A lysine on a strand of the ATP-binding transport protein SmoK, from Pseudomonadota, stands out at this site: a positive charge among mostly hydrophobic and acidic neighbours. The binder is a nanobody. Every structure and outcome here comes from computer prediction and assessment of the interface, not from measurement.

Target sequence: MRQPSAFLFDEPLSNLDAALRGTMRLEISELHQQLKTTMIYVTHDQVEAMTMADKIVVLNAGNIEQVGSPMELYKTPKNLFVAGFIGSPKMNMIEGAPAEKYGAKTIGIRPEHLNISTSSGDWKATVGVAEHLGSDTFLHVQADGIGTINVRADGEVAVRHGDTVYLTPDKTKLHRFGADGKALTQ

Starting nanobody: EVQLVESGGGVVQPGGSLRLSCAASGFTDDNALLYWYRQAAGIERELIASIFDPADTEYVDSVKGRFTISRDNSENTMYLQMNSLRAEDTGLYYCARVEPIRYGNIDLFRRSYIYWGQGTLVTVSS

Numbering runs sequentially along each chain, and residues are the nanobody's unless assigned to the target. Initially, the CDR3 loop pairs its backbone with the target strand from Asp54 to Leu59, which includes that lysine, Lys55. Each variant is made from, and compared with, the best design so far, called the reference.

Q: What does D53E+F109N do to the starting design?

A: It is predicted to weaken binding greatly, leaving no reliable pose. Asp53 only grazes target Ile64, whereas Phe109 lies against target Lys55 and Val57. Losing that ring is the likelier cause, though the mutations are not separated.

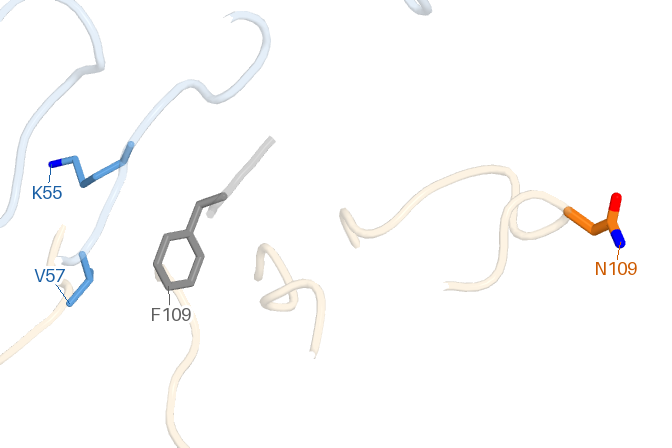
F109N overlaid on the reference pose, with the old side chain gray, the new one orange, and target Lys55 and Val57 blue. The close-ups each come from a single predicted structure, whose polar contacts are dashed; the text counts only contacts that most of the models share.

Q: How does Y103L+N105Y fare?

A: Predicted binding weakens, and the placement becomes uncertain. In the reference, Tyr103 touches target Ala49, while Asn105 bonds to the backbone of target Leu59 and meets target Phe85. A bulky tyrosine may not fit at 105.

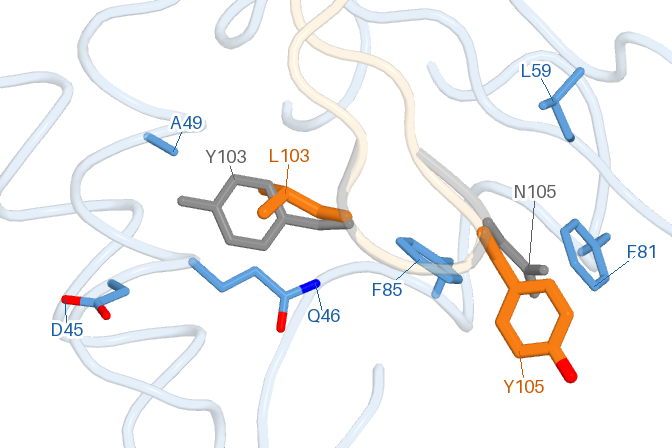
Y103L+N105Y overlaid on the reference pose, near target Ala49, Leu59 and Phe85.

Q: What about E58P+S112A?

A: This pair is expected to weaken binding. No dependable pose emerges, but proline cannot keep Glu58's salt bridge to target Lys55 and may distort the backbone. Ser112 has no steady contact to lose.

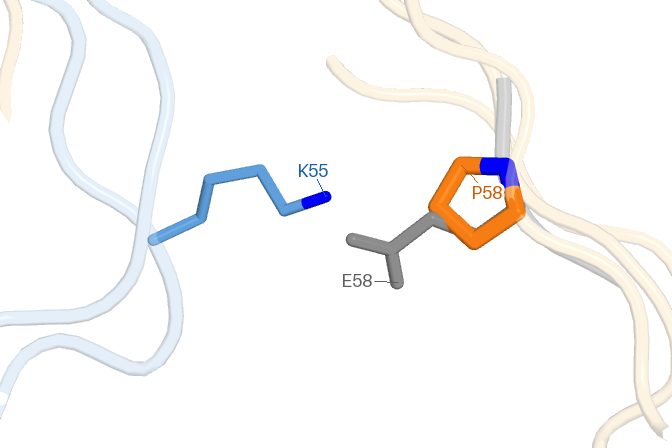
E58P overlaid on the reference pose, beside target Lys55.

Q: What follows from Y103F+D107L?

A: Binding is predicted to strengthen, and this variant becomes the reference. Leu107 keeps the backbone hydrogen bond to target Val57 and adds packing against target Val57 and Leu59, a greasy surface that plausibly suits leucine better than aspartate. The ring at 103 moves from target Ala49 to target Phe9, and Asp53 settles against target Ile64, so the credit may be shared.

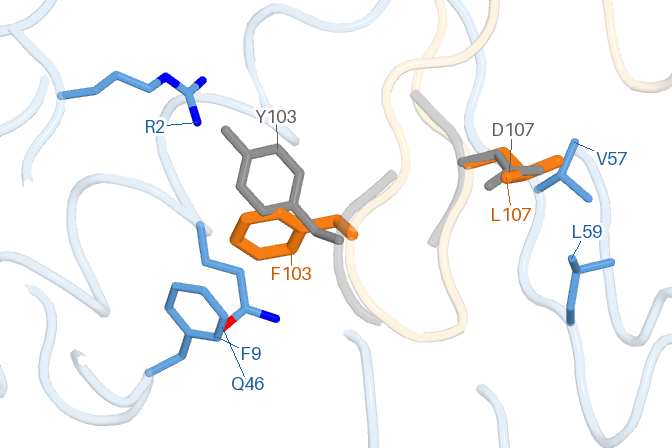
Y103F+D107L near target Phe9, Val57 and Leu59, with the old binder overlaid on the new pose.

Q: How does L33D+L107F compare?

A: Modelled binding is far weaker, with no trustworthy pose. Leu33 rests on target Lys55, and Leu107 on target Val57 and Leu59. Aspartate might seem a natural partner for lysine, but it would cover the lysine's hydrocarbon stem poorly.

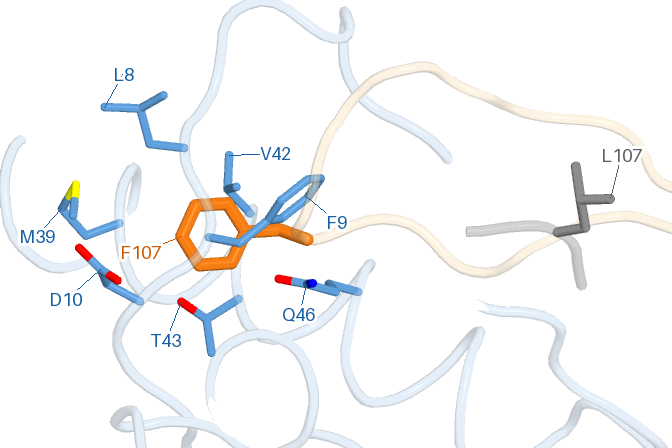
L107F overlaid on the reference pose, with target Phe9, Val42 and Thr43.

Q: What happens with D56N+F103V?

A: Predicted binding stays about the same, so the reference stands. Asn56 still touches target Val67 but lacks the salt bridge Asp56 makes to target Lys55, and Val103 loses contact with target Phe9. The pose shifts, and these contacts appear dispensable.

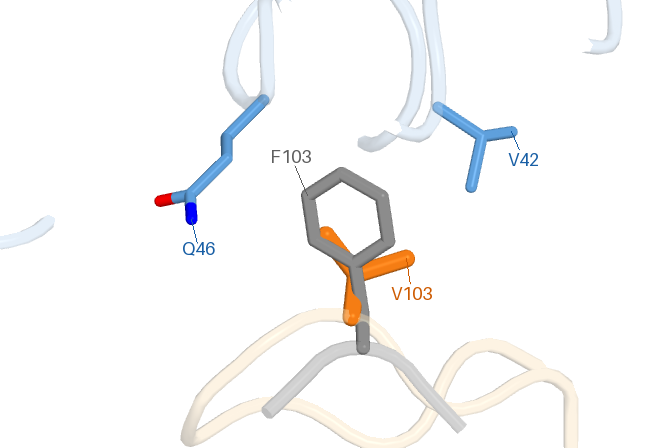
F103V near target Val42 and Gln46, with the old binder overlaid on the new pose.

Q: And L33M+D56N?

A: It is predicted to strengthen binding, and both mutations carry forward. Met33 lies on target Lys55 as leucine does, while Asn56 keeps target Val67 and gives up the salt bridge. The pose shifts, letting Arg110 hydrogen-bond to the backbone of target Met52, although Glu58 nears the like-charged target Glu72. Flexible methionine may fit the lysine better, but it is not tested alone.

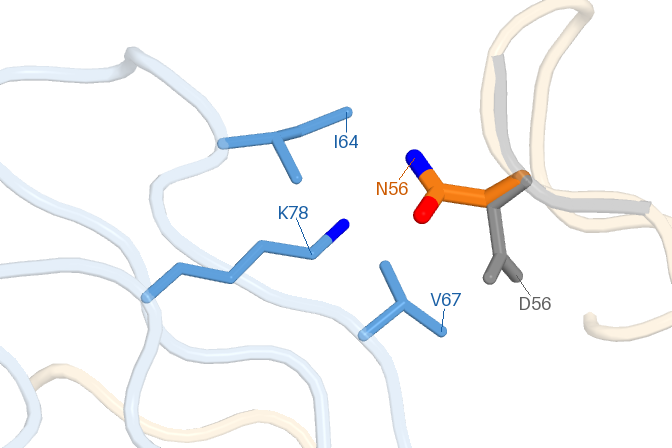
D56N near target Ile64, Val67 and Lys78, with the old binder overlaid on the new pose.

Q: What is the effect of N56V+P100L?

A: Computed binding weakens sharply, and no clear pose remains. Asn56 touches target Val67, while Pro100 has no steady partner. The contacts do not explain so large a loss; perhaps proline holds CDR3 in shape.

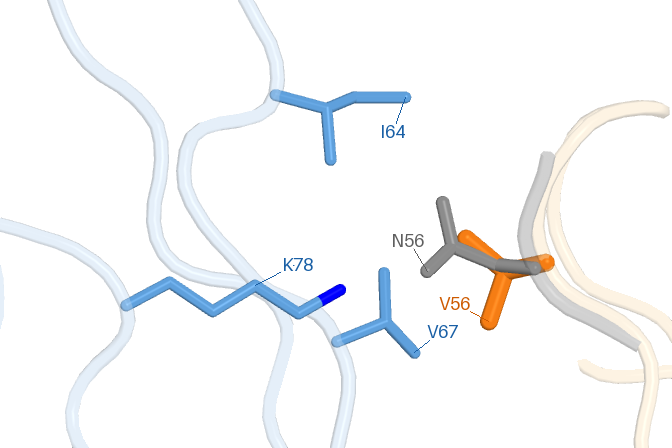
N56V overlaid on the reference pose, near target Ile64, Val67 and Lys78.

Q: Where does F103Y+Y113D lead?

A: Binding is expected to be essentially unchanged, and neither mutation is kept. The ring at 103 trades target Thr43, its current partner, for target Ala49, and position 113 stays out of steady contact. As the pose shifts, Leu108 gains target Met50 and Arg110 loses its hydrogen bond, changes that may cancel.

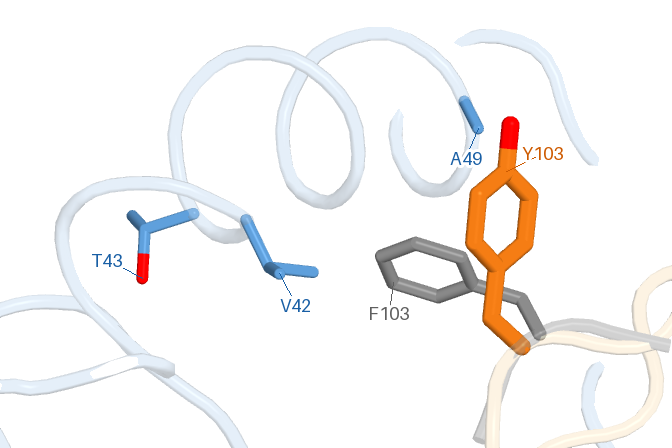
F103Y with target Val42, Thr43 and Ala49.

Q: What does N105G+L107F do?

A: The prediction is weaker binding. Both positions keep their backbone hydrogen bonds in a shifted pose, and Phe107 still covers target Val57 and Leu59. Glycine, however, gives up Asn105's contact with target Phe85 and may loosen the loop.

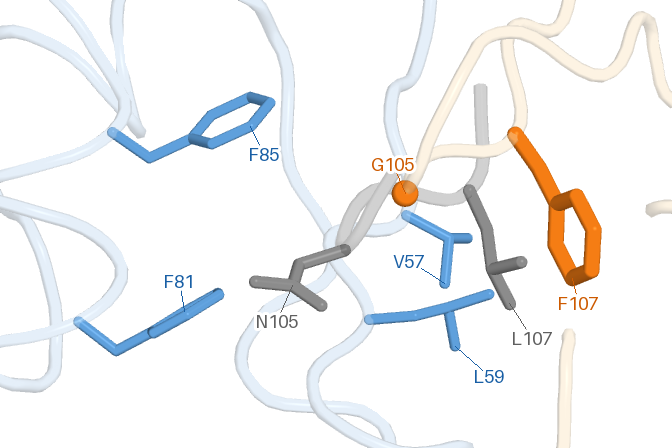
N105G+L107F with target Val57, Leu59, Phe81 and Phe85.

Q: How about L107Q+F109L?

A: It is predicted to weaken binding severely, with no reliable placement. Leu107 and Phe109 both cover target Val57, so a polar glutamine and a smaller leucine probably leave this hydrophobic stretch poorly matched.

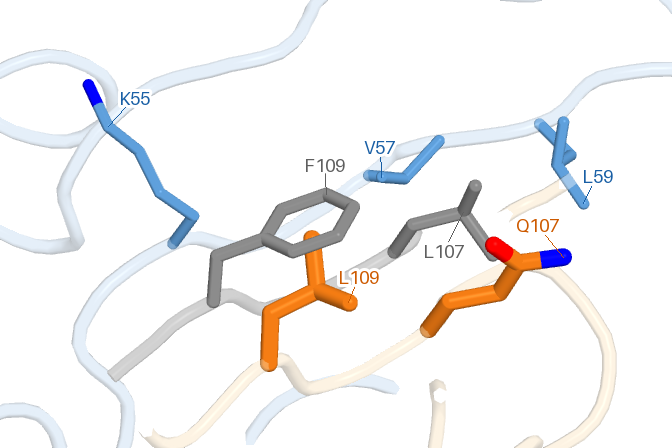
L107Q+F109L with target Lys55, Val57 and Leu59.

Q: What comes of S50D+L107F?

A: Modelled binding holds about level, and the reference stays. Asp50 forms a salt bridge to target Lys55 where serine has no steady contact, and Phe107 reproduces leucine's contacts. An added charge pair need not pay, possibly because both partners must shed water. Phenylalanine seems tolerable here, which casts suspicion on its earlier companions, L33D and N105G.

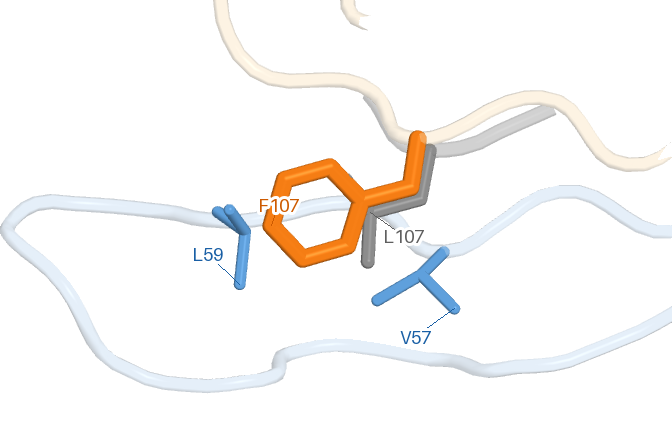
L107F with target Val57 and Leu59.

Q: How does M33D+L108Y fare?

A: Much weaker binding is predicted, and the pose is unresolved. Aspartate again replaces a nonpolar partner of target Lys55, while tyrosine brings a hydroxyl to where Leu108 meets target Ala53 and Ile56. Either could be costly.

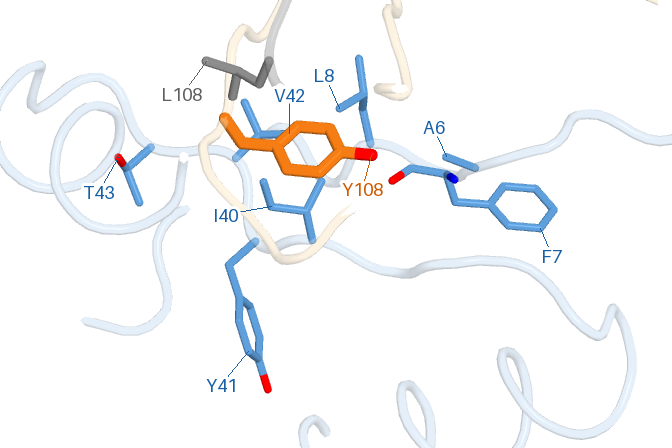
L108Y overlaid on the reference pose, with target Phe7, Ile40 and Tyr41.

Q: And L108W+R110D?

A: This variant is predicted to weaken binding. The pose shifts, though Trp108 still reaches target Ala53 and Ile56. Asp110 loses arginine's hold on target Met52 and sits near target Asp54, making charge repulsion a reasonable suspect.

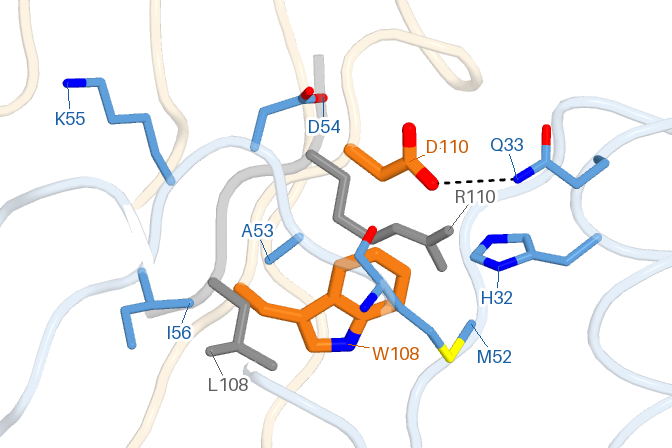
L108W+R110D with target Met52, Ala53, Asp54 and Ile56.

Q: What happens with L107P+S112D?

A: Expected binding weakens greatly, without a credible pose. Proline lacks an amide hydrogen, so it probably disrupts the backbone pairing of Leu107 with target Val57. Ser112 brushes target Asp54, which could repel an aspartate.

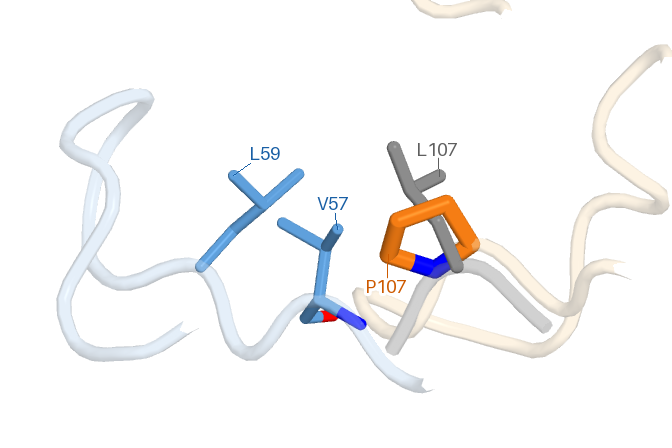
L107P overlaid on the reference pose, beside target Val57 and Leu59.

Q: What does F109W+R110H bring?

A: A large weakening of binding is predicted, and the nanobody cannot be placed with confidence. Tryptophan may be too big for Phe109's seat on target Lys55 and Val57, and histidine too short for Arg110's bond to target Met52.

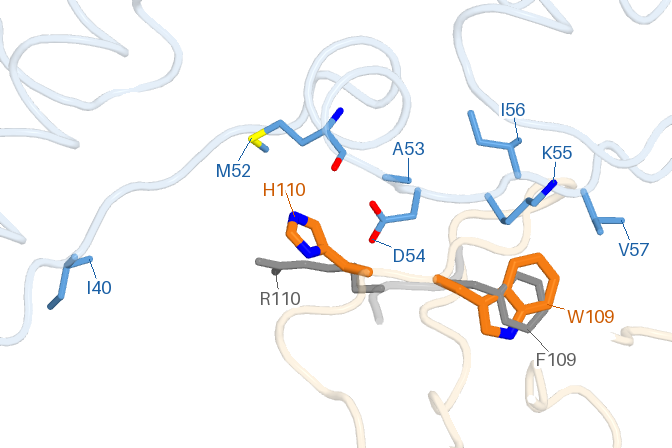
F109W+R110H with target Met52, Lys55 and Val57.

Q: How does N105S+L107V compare?

A: Computed binding is weaker. In a shifted pose, Ser105 keeps asparagine's contacts and adds a hydrogen bond to the backbone of target Leu59. Val107 retains its backbone bond but no longer packs against target Val57, suggesting that valine is too short.

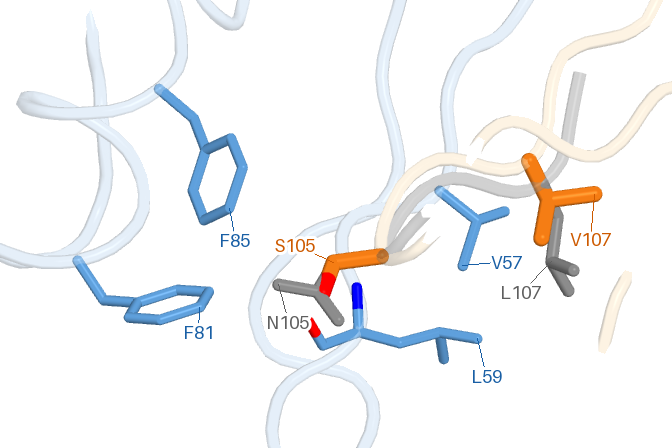
N105S+L107V with target Val57, Leu59, Phe81 and Phe85.

Q: What is the effect of I106W+I114A?

A: It is predicted to strengthen binding, and both mutations are kept. Ile106 touches only target Phe85, whereas Trp106 reaches the target's Gln46, Met50, Ile56, Val58 and Ile86. Phe103 also gains target Ala49, and Leu108 target Met52. Position 114 has no steady contact either way, so the large ring filling space between helix and strand is the likely, though unisolated, cause.

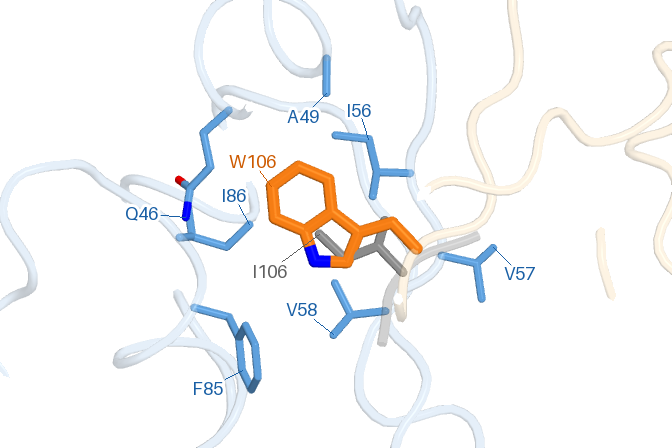
I106W with target Gln46, Ile56, Val58, Phe85 and Ile86.

The best design overall carries L33M+D56N+Y103F+I106W+D107L+I114A. It has a confidently modelled interface and is predicted to bind far more strongly than the start.

Final nanobody: EVQLVESGGGVVQPGGSLRLSCAASGFTDDNAMLYWYRQAAGIERELIASIFDPANTEYVDSVKGRFTISRDNSENTMYLQMNSLRAEDTGLYYCARVEPIRFGNWLLFRRSYAYWGQGTLVTVSS

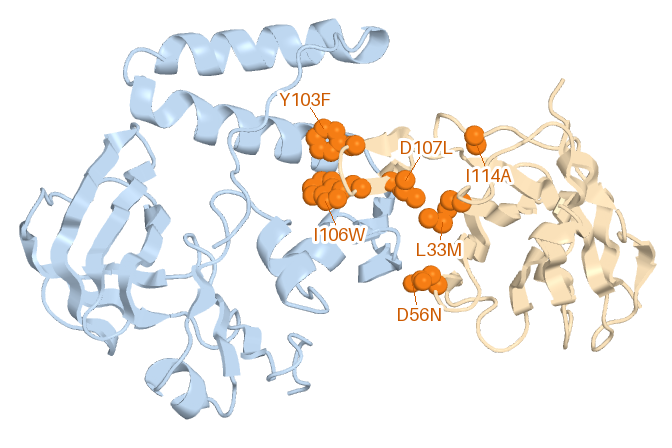
The final complex, with SmoK pale blue, the nanobody pale orange, and side chains that differ from the start as orange spheres.

The predictions favor a CDR3 whose backbone pairs with the target strand from Asp54 to Leu59, through binder positions 105, 107, 109 and 111. Its side chains should cover the adjoining hydrophobic surface: tryptophan at 106, leucine or perhaps phenylalanine at 107, leucine at 108 and phenylalanine at 109, flanked by Asn105 and Arg110. Outside that loop, Phe52 covers target Val57 and Ile64, and target Lys55 appears best served by nonpolar Met33 together with acidic Glu58. Position 103 seems more forgiving.

Because the mutations come in pairs, the warnings are inferences. The predictions disfavor aspartate at 33, acidic residues near target Asp54, proline at 58 or 107, short or polar side chains at 107, and replacing Pro100, Asn105 or Phe109.